The target is a YCII-related domain-containing protein from Leptospira.

Target sequence: MMKKYLFLSVGFEKPTQEIMQAWGKWFSSIKDRLADSGGHFAIGREVTRKGTIQLPLDLNSITGYIIVNAENMDQAEEIARNCPIITSLKIFEIMSAKG

Starting nanobody, numbered sequentially rather than by an antibody scheme: QVQLVESGGGLVQAGGSLRLSCAASGIDLEFMHNAWYRQDPGKQRALVARIDMLDITEYDDSVKGRFTISRDNAKNTVHLQMNSLKPEDTAVYYCNAALALSGVEYWGQGTQVTVSS

In silico complex, binder last:
């Protein structure tokens, strides 16, 4: 049974042309698994009980997302292994309310 | 060196058509989200049309049925076919390409579209 996994990219850094080609190759290899082609994030804020925090754009920032279909977390990790990660890639299983 | 170069702008009478082109070098548009934005004097750029890497499109309501975005992977170009042009379509139009995930995006230099009554 296929499940949905949220991939959240962490890190922002201006890429070289070689890094851009690696992104292209990786997206080409996973295109058939995309449930949501995602996007990158611009300005972010964090709302807390004590107020609002402006989110920076640096090596620790969450910078984009996609949603991927995979059989399990081990397969989702395999899909992520060749991603040209800047800092990291966070992977979460999405638990569907409708199944 | 990554570069986006727009062309196809110009002066056209109301009711006419223009086809904008954006040629990319240094990146493959096929694996990016592509868009056209417009900018009016003193305003921020506004989305006109986008096409994602799964070829799903989205349009601003003011251009639906008149404008069509498309991508030619063989030529590494993205296009905006602008039909039934109105004077209010007058603006500078910018090509945009963005990667999901990485926060990376690129912009062209812009091309002027002027629609006379």

All structures and binding effects here are computed, not measured, and may be mistaken.

Round 1 makes the swap G26Q in the binder's CDR1, where the glycine only grazes target Q17. After G26Q, the binder is predicted to bind as before. The glutamine rests against Q17, but this polar contact seems to add little. The starting design remains the running best.

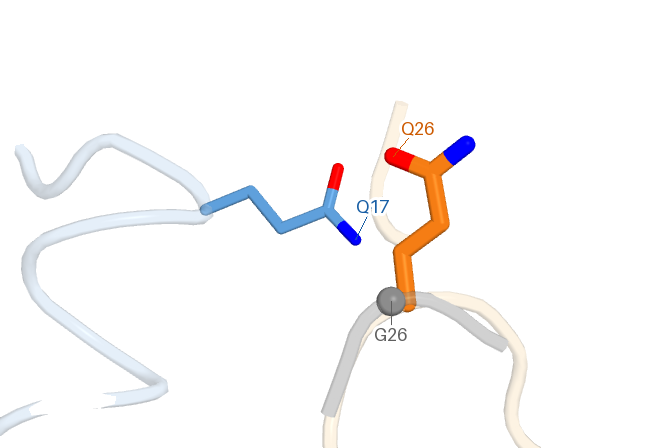
G26Q beside target Q17, with the old side chain in gray, the new one in orange and target residues in blue. Throughout, dashed lines are the polar contacts of just the one model drawn; only those that persist from model to model count as bonds in the text.

Round 2 tries F31W in CDR1, where the phenylalanine lies against target helix residues G24, F27 and S28. Checked in silico, it looks like a wash, and F31 stays. Tryptophan meets the same residues, so its larger ring apparently finds nothing more to grip.

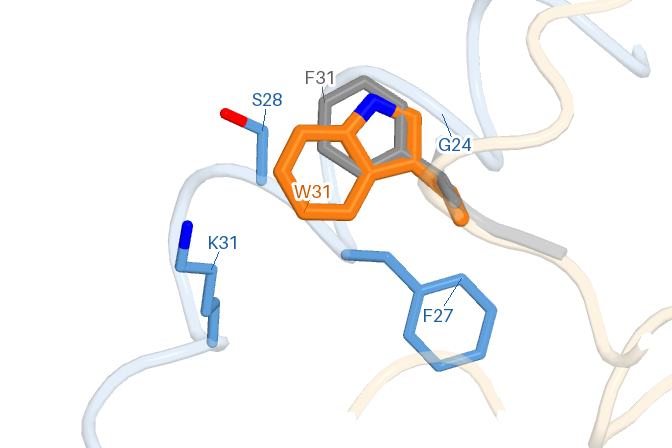
F31W with target G24, F27, S28 and K31.

Round 3 tests V104S in CDR3, where the valine touches target P15. For the binder carrying V104S, predicted association is favored over the running best, and the swap is kept. Serine touches both P15 and M20, while binder A100 gains target F27 and binder Y106 gains P15. A smaller side chain may let the loop settle closer.

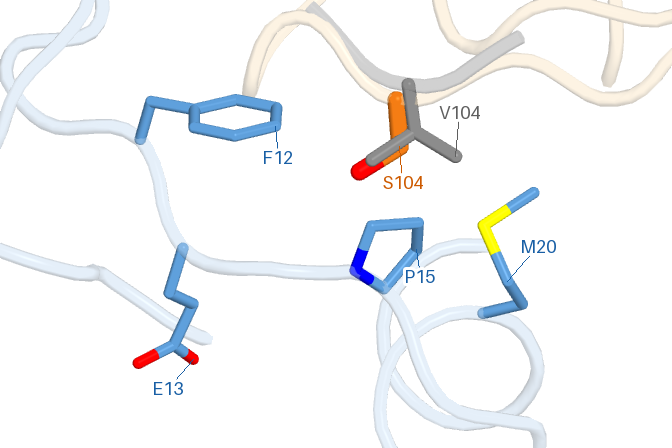
V104S with target F12, E13, P15 and M20.

Round 4 makes L101F in CDR3. The leucine nestles among target S9, W23, W26, F27, G64, Y65 and I66. With L101F, the binder appears in the model to bind less tightly, so leucine stays. The ring reaches target F7 and L89 but loses F27, and binder S102 loses its backbone hydrogen bond to S9. This largely hydrophobic pocket between helix and strands probably fits leucine's shape better.

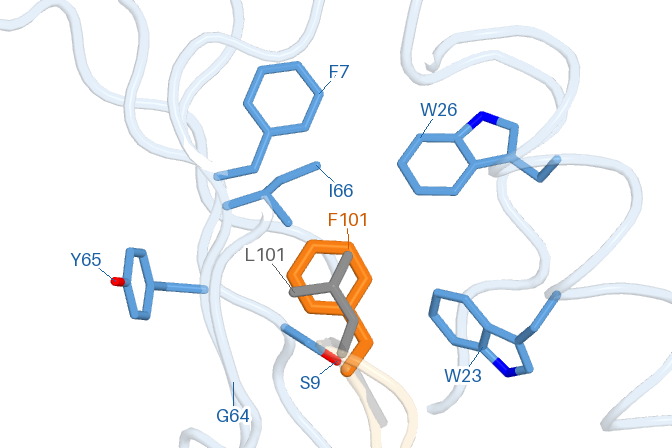
L101F with target F7, S9, W23, W26, G64, Y65 and I66.

Round 5 tries S102Y. The serine touches target W23 and hydrogen-bonds through its backbone to S9. After the swap, the binder is predicted to bind more loosely, and S102Y is dropped. Tyrosine spreads over target F12, P15, I19, M20, W23 and I86 and bonds to the E13 backbone, but binder A100 loses its backbone pairing with target H40. Accommodating the ring may shift the loop at a net cost.

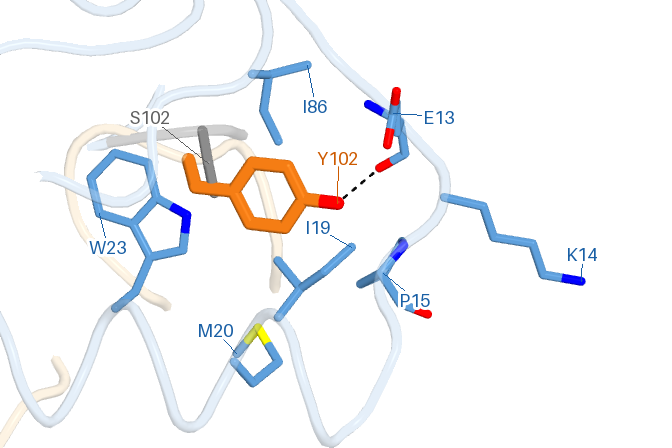
S102Y with target E13, K14, P15, I19, M20, W23 and I86.

Round 6 tests A100L, at an alanine that touches target F27 and pairs backbone to backbone with H40. In silico, it looks like a major downgrade, so alanine stays. Leucine contacts F27 and G39, but the H40 pairing goes, as does binder H33's hold on target S37. The extra bulk probably wedges the surfaces apart.

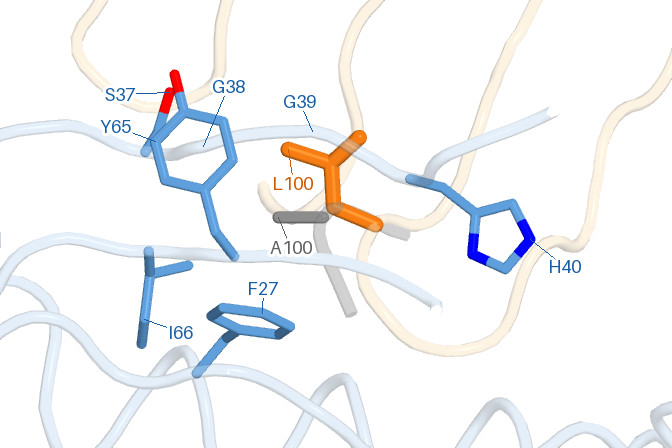
A100L with target F27, S37, G38, G39, H40, Y65 and I66.

Round 7 combines G26A, F31N and Y106K. Beforehand, G26 skims target Q17 and Q21, F31 touches target G24, F27, S28 and K31, and Y106 in CDR3 touches target P15 and M20 and bonds to the P15 backbone. For this binder, predicted association is favored over the running best, and all three swaps carry forward. A26 contacts Q17 and makes a backbone hydrogen bond to Q21. N31 bonds to K31 and the G24 backbone, and K106 keeps only M20. The new polar contacts along the helix may help, but no single swap can be credited.

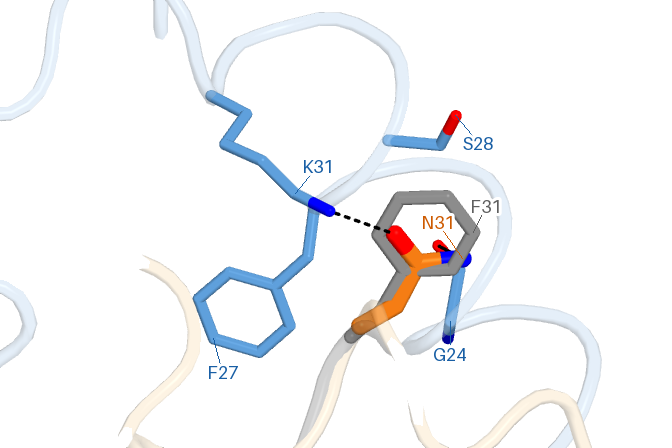
F31N with target G24, F27, S28 and K31.

Round 8 makes L101K, at the leucine filling the pocket around target W23, W26, F27 and I66. With L101K, the modelled binder appears to hold less tightly, and the swap is discarded. Lysine touches only target W23 and I86. Burying its charge is probably too costly, and new bonds from binder S102 to the target backbone at F41 and T63 do not seem to compensate.

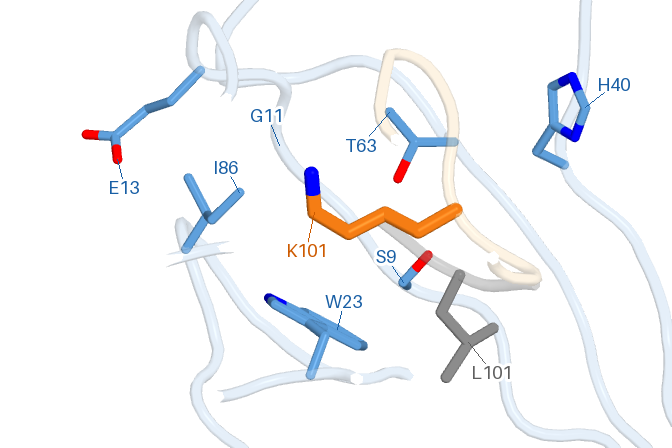
L101K with target S9, G11, E13, W23, H40, T63 and I86.

Round 9 tries A100S, at the alanine beside target F27 and H40. After A100S, the binder is expected to bind as before, so alanine remains. Serine touches F27 and G39 and trades the H40 pairing for hydrogen bonds to the S37 and G39 backbones. It seems small enough to fit where leucine does not.

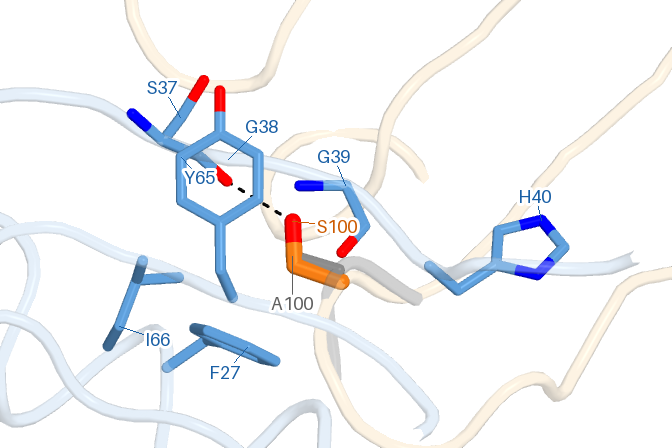
A100S with target F27, S37, G38, G39, H40, Y65 and I66.

Round 10 tests L99F in CDR3, where the leucine lies on target M20, W23 and F27. Checked computationally, it looks like an upgrade and joins the running best. Phenylalanine keeps those partners and adds target G24, which binder N31 gives up, while binder L101 gains a backbone pairing with target G39. The flat ring plausibly covers the helix better where glycine leaves room.

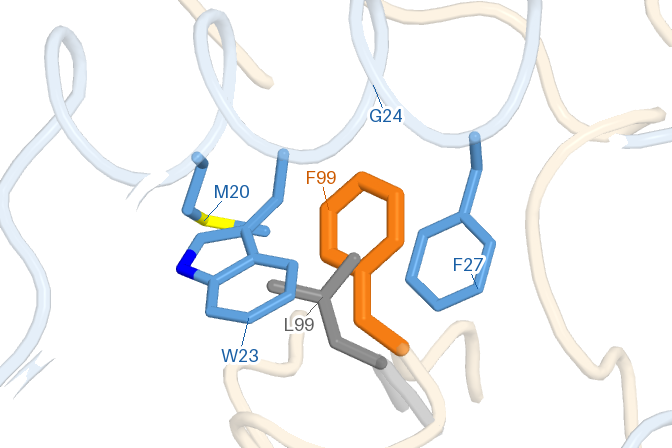
L99F with target M20, W23, G24 and F27.

Round 11 combines L54F, A100V and G103L. L54 in CDR2 touches target L34 and D36, A100 touches target F27 and G39, and G103 brushes target H40. For this binder, predicted association is strongly disfavored relative to the running best, which stands. F54 meets target K31, L34 and S37, V100 adds G38, and L103 reaches F12, but the L101 pairing with G39 breaks. Crowding at position 100 would echo round 6, though the valine is not tested alone.

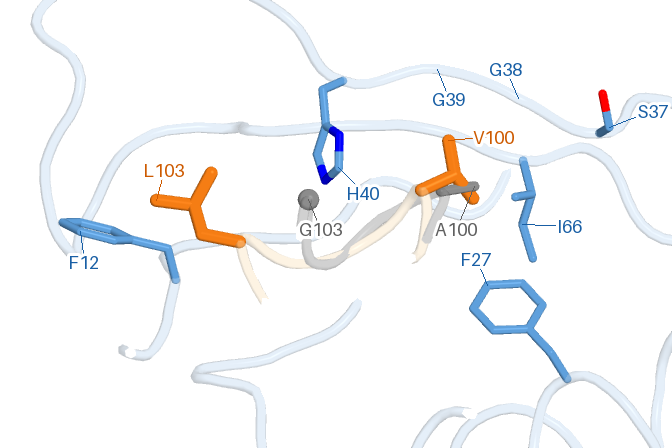
A100V and G103L with target F12, F27, S37, G38, G39, H40 and I66.

Round 12 makes L54I, S102N and S104E. The old residues touch target L34 and D36, W23, and P15 and M20, respectively. With these swaps, the binder appears in the model to bind less tightly, and none is kept. I54 touches only target S37, N102 retains W23, and E104 loses M20. The L101 pairing with G39 breaks again, suggesting a displaced CDR3, though the responsible swap is unclear.

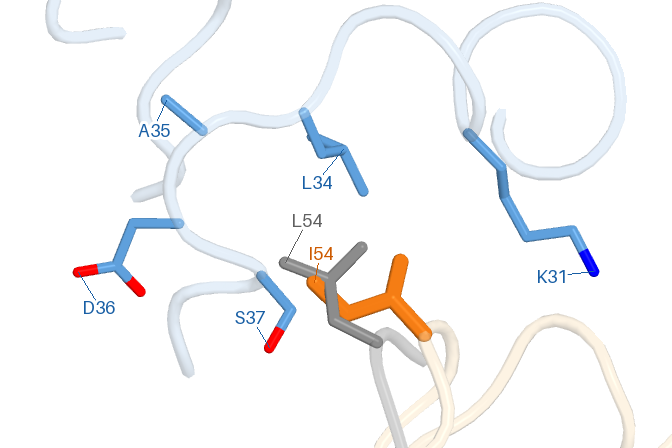
L54I with target K31, L34, A35, D36 and S37.

Round 13 tries F99W, L101S and S104D. F99 covers the target helix, L101 fills the pocket, and S104 touches target P15 and M20. After these swaps, the binder is predicted to bind far more loosely, and the set is dropped. W99 loses target G24, S101 makes only a backbone bond to target T63, and D104 trades M20 for a salt bridge with target K14. Emptying the pocket is a plausible cause, although the other swaps may contribute.

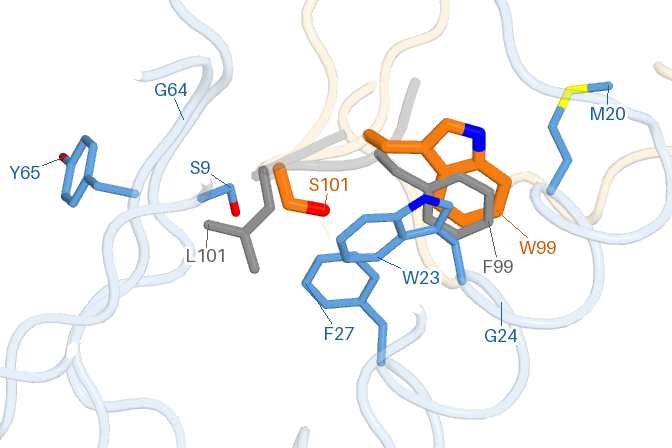
L101S and F99W with target S9, M20, W23, G24, F27, G64 and Y65.

Round 14 restores a starting residue with N31F. The asparagine touches target S28 and hydrogen-bonds to target K31. In silico, this looks like a wash, and N31 stays. Phenylalanine lies against F27, S28 and K31, perhaps replacing the hydrogen bond with packing of similar worth.

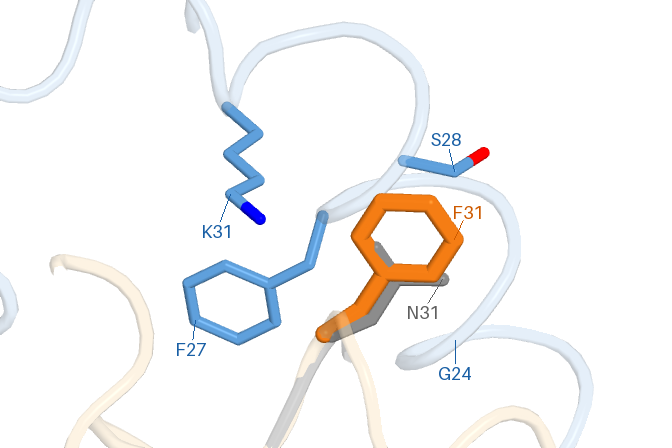
N31F with target G24, F27, S28 and K31.

Round 15 tests N31V, at the same asparagine beside target S28 and K31. For the binder carrying N31V, predicted association is on par with the running best, which is unchanged. Valine touches F27 and S28 with no bond to K31, so that bond seems dispensable.

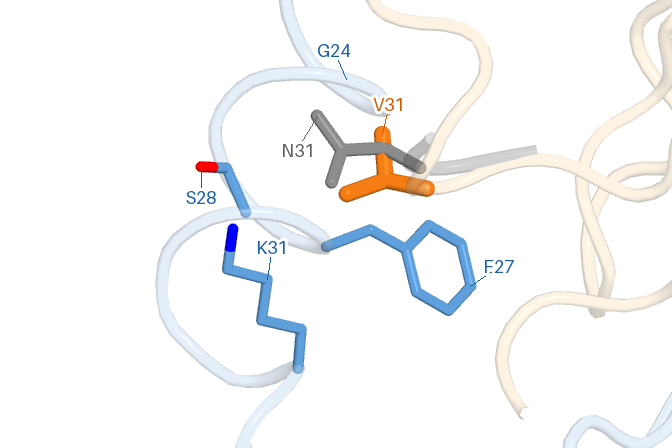
N31V with target G24, F27, S28 and K31.

Round 16 combines N31D, S102I and E105I. N31 contacts target S28 and K31, S102 touches target W23, and E105 in CDR3 only skims target M20. With these swaps, the modelled binder appears to bind less tightly, and they are set aside. D31 forms a salt bridge with K31, I102 adds target P15 and I86, and I105 rests on P15 and M20. However, binder A100 loses F27, S104 loses P15, and L101 loses its G39 pairing. Disturbing CDR3 may outweigh the gains.

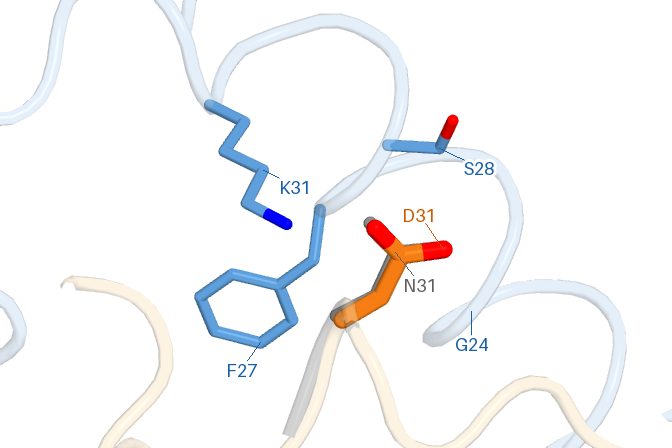
N31D with target G24, F27, S28 and K31.

The overall best is the round 10 design, carrying G26A, F31N, L99F, V104S and Y106K. It is predicted to bind far better than the start, and its interface is modelled with confidence.

Final sequence: QVQLVESGGGLVQAGGSLRLSCAASAIDLENMHNAWYRQDPGKQRALVARIDMLDITEYDDSVKGRFTISRDNAKNTVHLQMNSLKPEDTAVYYCNAAFALSGSEKWGQGTQVTVSS

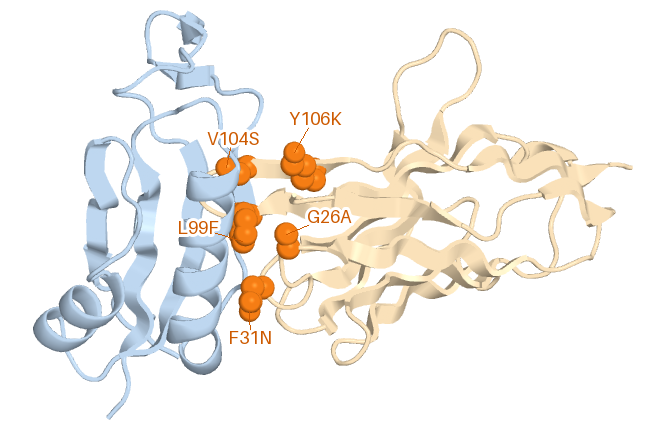
The final complex, with the target in pale blue, the binder in pale orange and side chains changed from the start as orange spheres.

The predictions favor a binder anchored by CDR3. Position 101 wants leucine in the pocket lined by target W23, W26, F27 and I66, with its backbone bonded to S9 and G39. Position 99 prefers phenylalanine over leucine against the helix. Nearby, small residues do best: alanine or serine at 100, and serine at 102 and 104. Binder H33, D52, M53 and L54 cover the target loop from L34 to S37, though none is tested alone, while binder position 31 accepts asparagine, valine or an aromatic ring.

The predictions argue against bulk at 100 or 102 and against phenylalanine or lysine at 101. Added contacts or salt bridges are not expected to rescue a design that empties the pocket or unsettles the CDR3 backbone.